Variants of a nanobody against N-alpha-acetyltransferase 40

The target was N-alpha-acetyltransferase 40 from Gammaproteobacteria: MSFIPSNDFETSLNISEQLMLGYYQENDLEWKRQKRYELLATIEHFHITREGAVAGFFAYAFRERHLYLYDLQILPEYQSQGLGSSIMRHLMTVAESTPLKTIKLCVFKSNTAAYNFYMRLGFEFYEELNVVYRLIYRKA

The starting nanobody, numbered sequentially along its chain, was: QLQLVESGGGLVQAGGSMRLSCAASGSTGYAVWGWHRQAPGKQRELVAAIGELTTAYDDSVKGRFTISRDNTKNTVYLQMNSLKVEDTAVYYCARVMAGPSGKKYWGQGTQVTVSS

In silico complex, binder last:
């Protein structure tokens, strides 16, 4: 597996829509594709590739004193192969280049698989906001 | 093998400016760059970091220092303005390579001395 920076935001939005639209609908939230496109164009954006195919994407930014993970999506046929964990270990190293050596993210309360994934990696709950939990990882 | 070479350090009076450069040679690829500094008797601390589009700064240098990169030269820069005696340190560049290995590379360091 590898990951490369990409300006192909449409592929990433197609993946995100496939995997996340259901959570938005169940929480009565609007999927605002154009705004998400504009966000991806302003932050660190990567395609995850396996054997020449796009297996997913991730996007993050340095925000204030920490790394903020906006999106990490792995297509179903590539899940449970350690790709998500590998990306997160890389981001934990990148987070050493932040003042607080931290990663912050949000996860839908209803997305228990993602919540459990981040908790297994050493993330901690720190705030509840409407339909999401806010999680933080702190590098010691 | 990847090597990082800093340049641009030296002696400068307080209130002055200086620009550091760090060039990577050998293997190239996507990376996050950082500048760190270590003053005598102190631990190495982050000064600034840069991805492709976003940056982070330590509060002590925000507004005075600017990190930038030139991908065609595989080089990162640190523009230091309004220098203070407290900025005296050895400055190190660092590079985190893209990939699951999470390898972090360090330069040898360049001395910056700010005189009053």
């Amino acid at each position: 597996m590898s990951f490369i920076p990409s300006n192909d935001f449409e592929t990433s939005l197609n993946i995100s829509e496939q995997l996340m639209l259901g959570y938005y609908q169940e929480n009565d939230l609007e999927w605002k594709r154009q705004k998400r496109y504009e966000l991806l164009a302003t932050i660190e954006h990567f395609h995850i590739t396996r054997e020449g195919a796009v297996a997913g994407f991730f996007a993050y930014a340095f925000r204030e004193r920490h790394l903020y993970l906006y999106d990490l999506q792995i297509l179903p046929e590539y899940q449970s192969q350690g790709l998500g964990s590998s990306i997160m270990r890389h981001l934990m190293t990148v987070a050493e280049s932040t003042p607080l050596k931290t990663i912050k993210l949000c996860v839908f309360k209803s997305n228990t698989a993602a919540y459990n994934f981040y908790m297994r990696l050493g993330f901690e709950f720190y705030e509840e906001l409407n339909v999401v939990y806010r999680l933080i990882y702190r590098k010691a | 093998q990847l090597q990082l070479v800093e340049s641009g350090g030296g002696l400068v009076q307080a209130g002055g400016s200086m620009r550091l450069s760090c060039a990577a040679s050998g293997s190239t690829g996507y990376a996050v760059w950082g500048w760190h500094r270590q003053a005598p008797g102190k631990q190495r601390e982050l000064v600034a970091a840069i991805g492709e589009l976003t940056t982070a700064y330590d509060d002590s240098v925000k507004g005075r220092f600017t990190i930038s990169r030139d991908n065609t030269k595989n080089t990162v820069y640190l523009q230091m303005n309004s220098l203070k005696v407290e900025d005296t340190a050895v400055y190190y560049c660092a590079r985190v390579m893209a990939g699951p290995s999470g390898k972090k590379y360090w330069g040898q360091g360049t001395q910056v001395t700010v005189s009053s």

All structures and binding effects described here, however plausible, were computed rather than measured.

With Glu52→Pro + Ala98→Ser, the binder was predicted to hold the target far less firmly than the starting design, which remained the reference. Binder Glu52 in CDR2 had made a backbone hydrogen bond to target Glu44, and Ala98 in CDR3 had rested against target Phe3. The variant could not be placed reliably. Proline lacks a backbone NH and may have disrupted the pairing with Glu44, but neither mutation was tested alone.

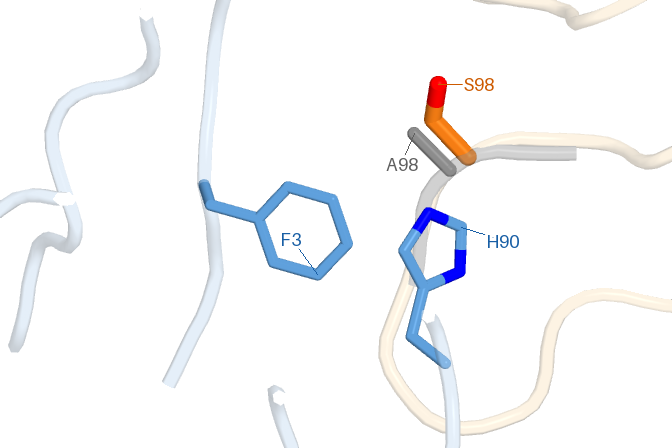
Ala98→Ser is shown with target Phe3 and His90, with the old side chain in gray, the new one in orange and target residues in blue. In every panel, a dashed line is a polar contact in that particular model; the text counts only contacts that most of the models share.

The next step, Thr55→Ser, was modelled as neutral for binding and was not kept. Either side chain only grazed target Phe62, so the methyl group of threonine probably contributed little.

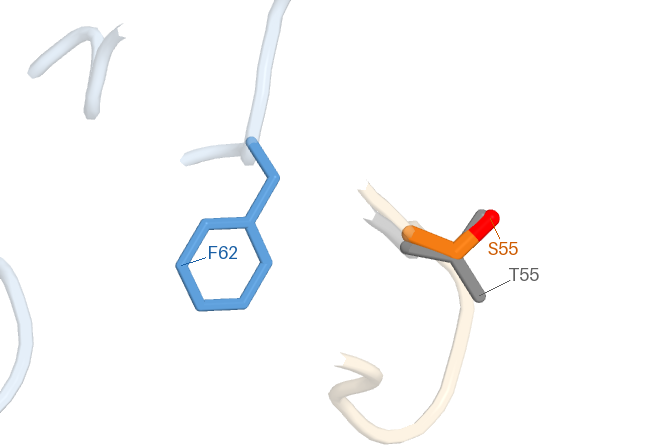
Thr55→Ser is shown with target Phe62.

Against the target, the Val32→Phe + Gly51→Thr variant was predicted to perform far worse than the reference and was dropped. Binder Val32 in CDR1 had sat against target Phe62 and Val94, while Gly51 in CDR2 had brushed target Glu44 and Phe62. No dependable binding arrangement emerged. Both mutations added bulk, so crowding at either site was possible.

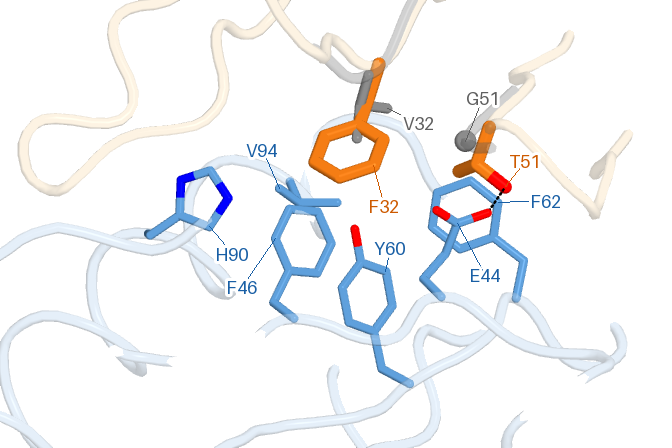
Val32→Phe + Gly51→Thr is shown with target Glu44, Phe46, Tyr60, Phe62, His90 and Val94.

With Lys104→Ile, the binder was expected to hold the target about as firmly, and the reference stood. This CDR3 position traded a salt bridge to target Glu96 for packing against target Thr93 and Glu96, suggesting that the charge pair was replaceable.

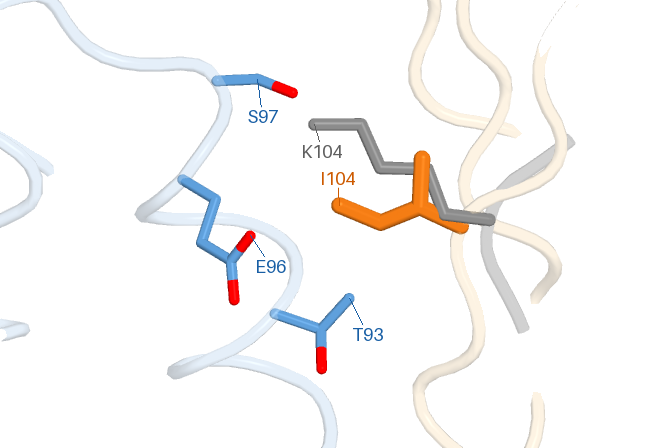
Lys104→Ile is shown with target Thr93, Glu96 and Ser97.

For Leu53→Lys, the computed verdict was strongly stabilizing for binding, and the variant became the reference. Leucine at this CDR2 position had lain against target Thr42 and Ile43 and made a backbone hydrogen bond to target Glu44. Lysine preserved these contacts and also reached target Ala41, packing against it and hydrogen bonding to its backbone. Its long hydrocarbon stem apparently did the work of leucine while carrying a donor at its tip. In CDR3, Pro100 gained contact with target Met1 and Phe3, and Lys104 with target Thr93, while Ala98 left Phe3.

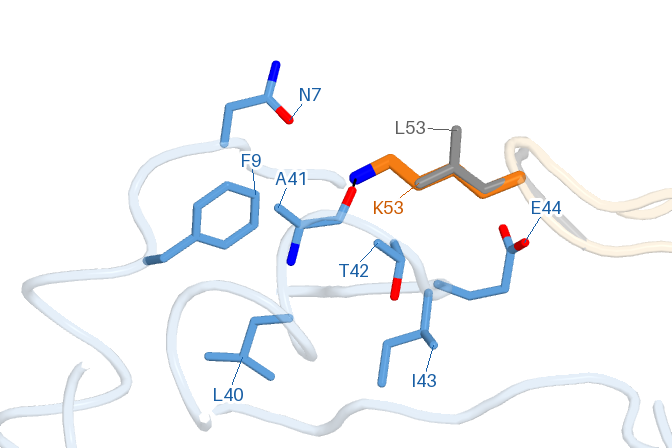
Leu53→Lys is shown with target Asn7, Phe9 and Leu40 through Glu44.

The Ala49→Ser + Thr54→Asp variant performed far worse than the reference in the predictions and was discarded. In CDR2, Ser49 gained a hydrogen bond to the backbone of target Ser97 but lost alanine's contact with target Phe62. Binder Asp54 formed a salt bridge with target Arg63 but gave up threonine's side-chain hydrogen bond to target Glu44 and its packing against target Ala61. A carboxylate near Glu44 may have been unfavorable, although the two mutations were not separated.

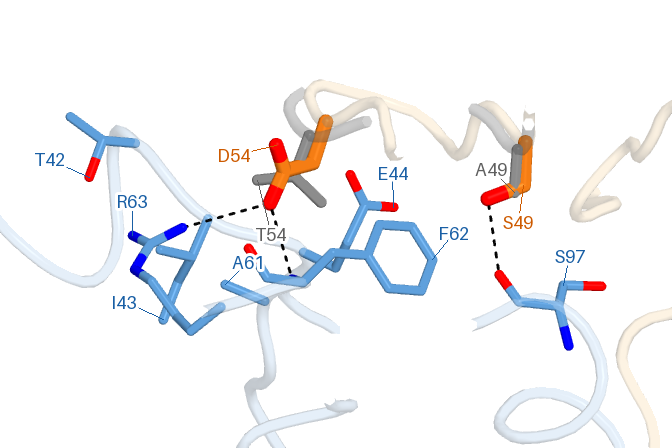
Ala49→Ser + Thr54→Asp is shown with target Thr42 through Glu44, Ala61 through Arg63, and Ser97.

With Gly99→Tyr + Gly102→Pro, the binder was modelled as holding the target less firmly, and neither CDR3 mutation was kept. Tyr99 met target Ser2 and Phe3 but lost glycine's backbone hydrogen bond to target His90, against which Pro102 now packed. Binder Pro100 came away from target Met1 and Phe3. Replacing both flexible glycines may have reshaped the loop.

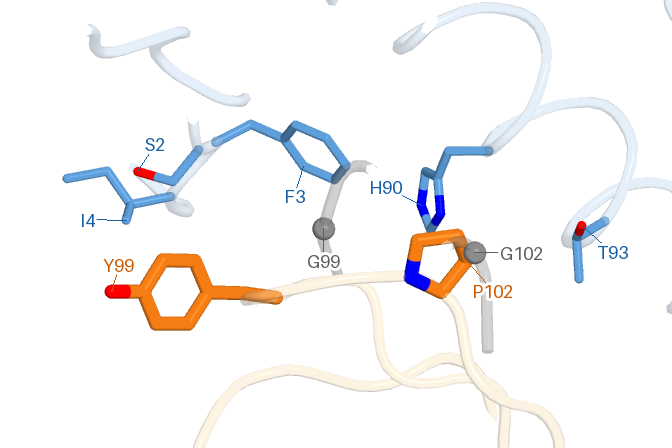
Gly99→Tyr + Gly102→Pro is shown with target Ser2, Phe3, Ile4, His90 and Thr93.

The Thr54→Ser step was predicted to be neutral for binding, so threonine stayed. Serine lost contact with target Ala61 but retained the hydrogen bonds to target Glu44 and the backbone of target Phe62. The hydroxyl therefore seemed to matter more than the methyl group.

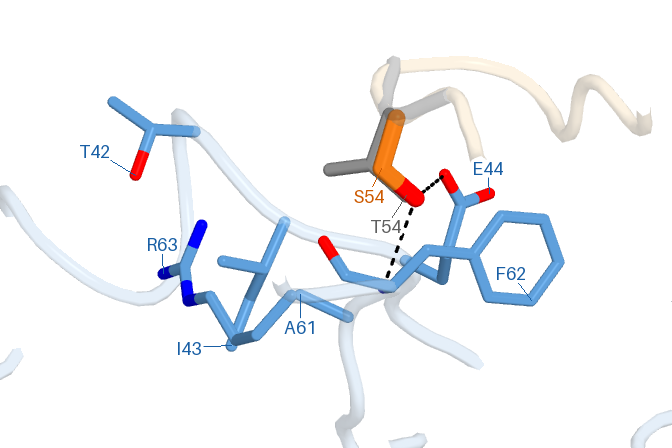
Thr54→Ser is shown with target Thr42 through Glu44 and Ala61 through Arg63.

Against the target, the Glu52→Asp + Thr54→Ser variant was computed to perform on par with the reference and was not adopted. Binder Asp52 brought its negative charge close to target Glu44 but kept the backbone hydrogen bond to it, and Ser54 again preserved threonine's hydrogen bonds. Position 52 appeared to act mainly through its backbone.

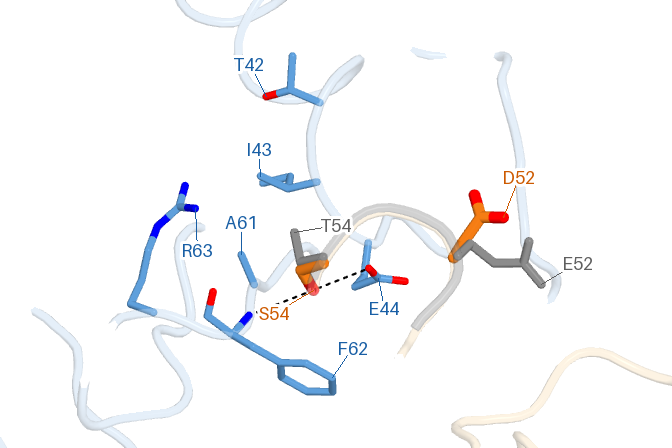
Glu52→Asp + Thr54→Ser is shown with target Thr42 through Glu44 and Ala61 through Arg63.

With Lys53→Trp, the binder was predicted to hold the target far less firmly, and lysine was retained. Tryptophan kept the contacts with target Thr42, Ile43 and Glu44 but, like leucine, neither packed against target Ala41 nor bonded to its backbone. This supported the inference that lysine's advantage lay in its reach and polar tip.

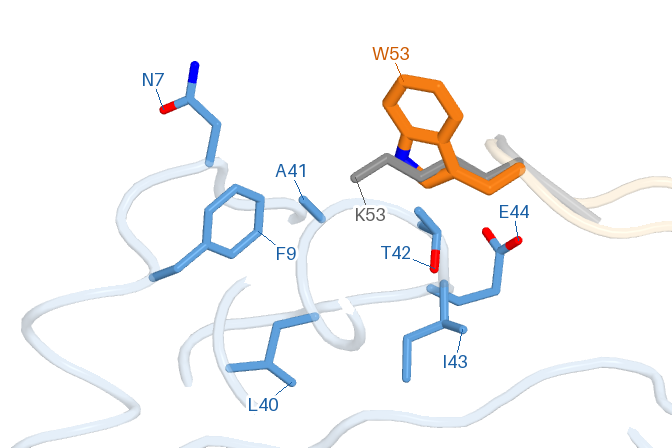
Lys53→Trp is shown with target Asn7, Phe9 and Leu40 through Glu44.

For Lys53→His + Thr55→Ile, the modelled effect on binding was destabilizing, and the reference was unchanged. The shorter His53 also missed target Ala41, while Ile55, like threonine, only skimmed target Phe62. Earlier steps made the loss of lysine the likelier cause, though this pair did not isolate it.

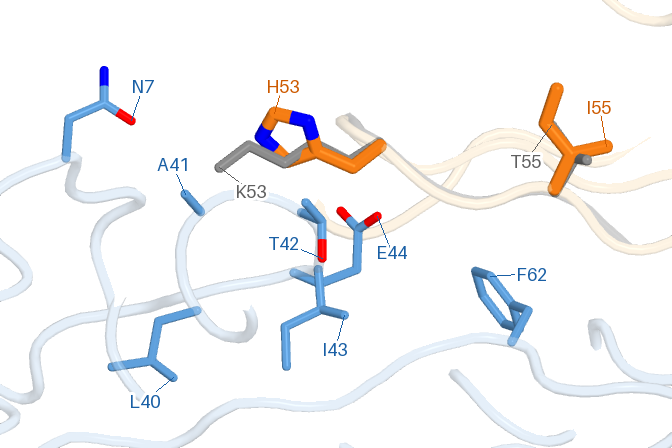
Lys53→His + Thr55→Ile is shown with target Asn7, Leu40 through Glu44, and Phe62.

The Met97→Tyr variant was expected to perform about as well as the reference and was not carried forward. Methionine at this CDR3 position had made marginal contact with target His90. Tyrosine formed a backbone hydrogen bond to that residue, but its ring found no packing partner on the target, which may explain the lack of benefit.

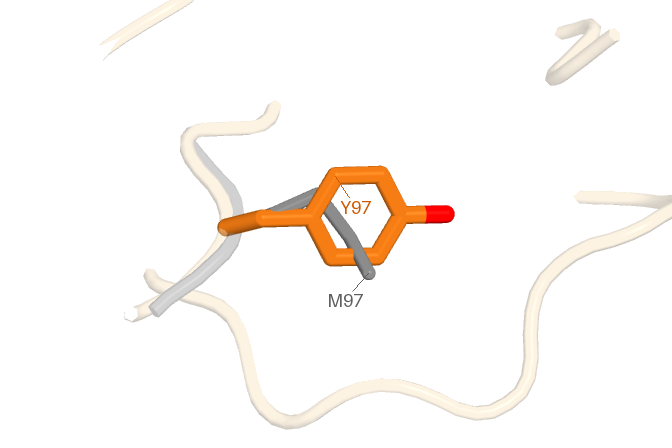
Met97→Tyr is shown with no target residue close enough to be drawn.

With Tyr30→Pro, the binder was predicted to hold the target more firmly, and this variant, which also carried Lys53, became the reference. Both residues at this CDR1 position lay against target Pro5, and binder Lys53 gained a hydrogen bond to the backbone of target Ile43. The local contacts did not explain the gain, although proline may have stiffened the loop in a suitable shape.

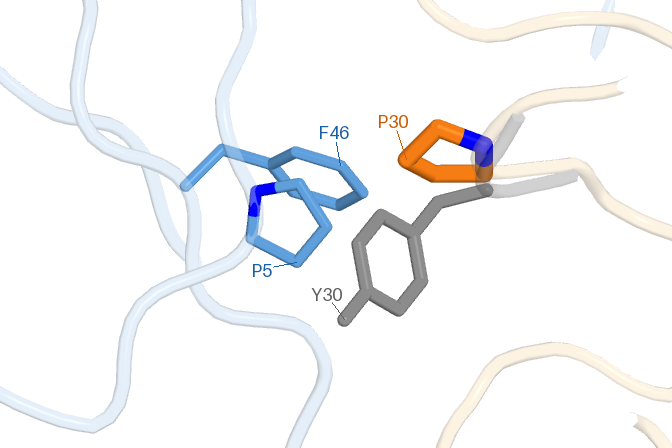
Tyr30→Pro is shown with target Pro5 and Phe46.

Val32→Phe, now made alone, was computed to be strongly destabilizing for binding and was rejected. The ring kept valine's contacts with target Phe62 and Val94 and extended to target Ser97. However, binder Ala49 lost Ser97, and binder Lys53 left target Ala41 to bond with the backbone of target Leu40. The larger side chain probably displaced its neighbors, consistent with the earlier pair containing this mutation.

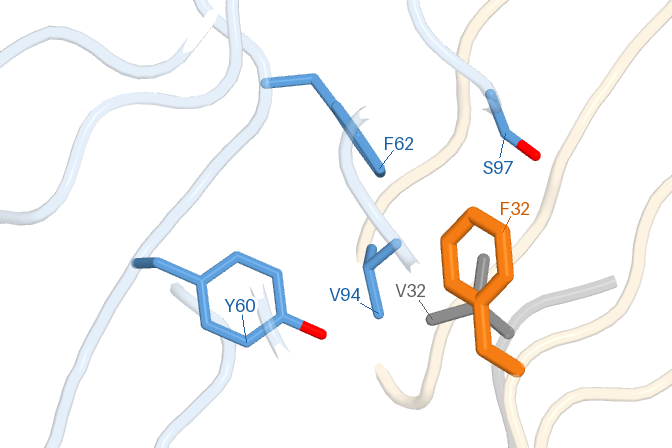
Val32→Phe is shown with target Tyr60, Phe62, Val94 and Ser97.

Against the target, the Val96→Leu + Gly99→Ser variant was predicted to perform better than the reference and replaced it. In CDR3, Leu96 extended valine's packing from target Thr93 to Val94, and Ser99 made a backbone hydrogen bond to target His90, which glycine had only brushed in the preceding reference. Binder Pro30, Ala49 and Ala56 gained contact with target Phe46, Thr98 and Leu100, respectively, while the losses included the salt bridge from binder Lys104 to target Glu96. A closer fit along the target helix was plausible, but neither mutation could be credited alone.

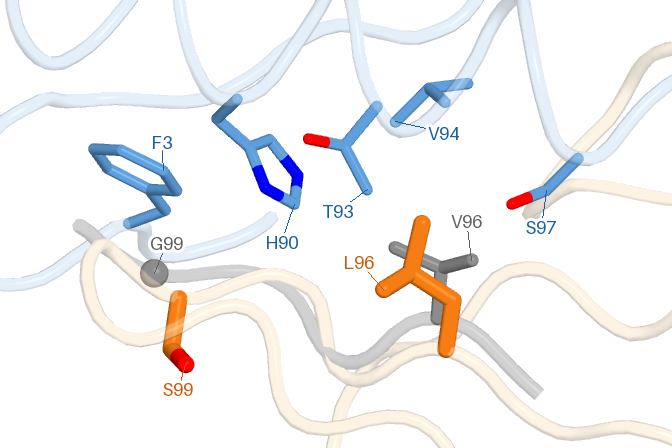
Val96→Leu + Gly99→Ser is shown with target Phe3, His90, Thr93, Val94 and Ser97.

The best design overall combined Tyr30→Pro + Leu53→Lys + Val96→Leu + Gly99→Ser and was predicted to bind far better than the start, with a confidently modelled interface: QLQLVESGGGLVQAGGSMRLSCAASGSTGPAVWGWHRQAPGKQRELVAAIGEKTTAYDDSVKGRFTISRDNTKNTVYLQMNSLKVEDTAVYYCARLMASPSGKKYWGQGTQVTVSS

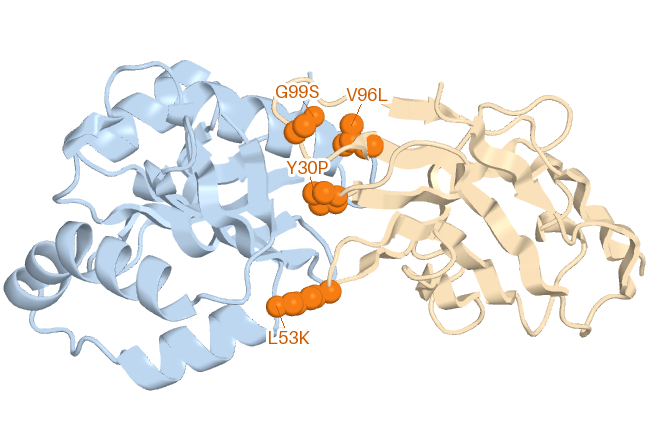
The whole final complex is shown with the target in pale blue, the binder in pale orange and the side chains that differ from the start as orange spheres.

Overall, the predictions favored a binder whose CDR2 backbone at positions 52 to 54 paired with target Glu44, with lysine at 53 reaching target Ala41 and a small hydroxyl side chain, threonine or serine, at 54. They also favored a compact valine at 32 against target Phe62 and Val94, proline at 30 against target Pro5, and leucine at 96 together with serine at 99 along the target helix from His90 to Val94. Binder positions 55, 97 and 104 tolerated the single mutations tried. The predictions argued against phenylalanine at 32 and against side chains at 53 that missed target Ala41. On evidence from pairs only, they also disfavored Glu52→Pro + Ala98→Ser, Ala49→Ser + Thr54→Asp, and Gly99→Tyr + Gly102→Pro.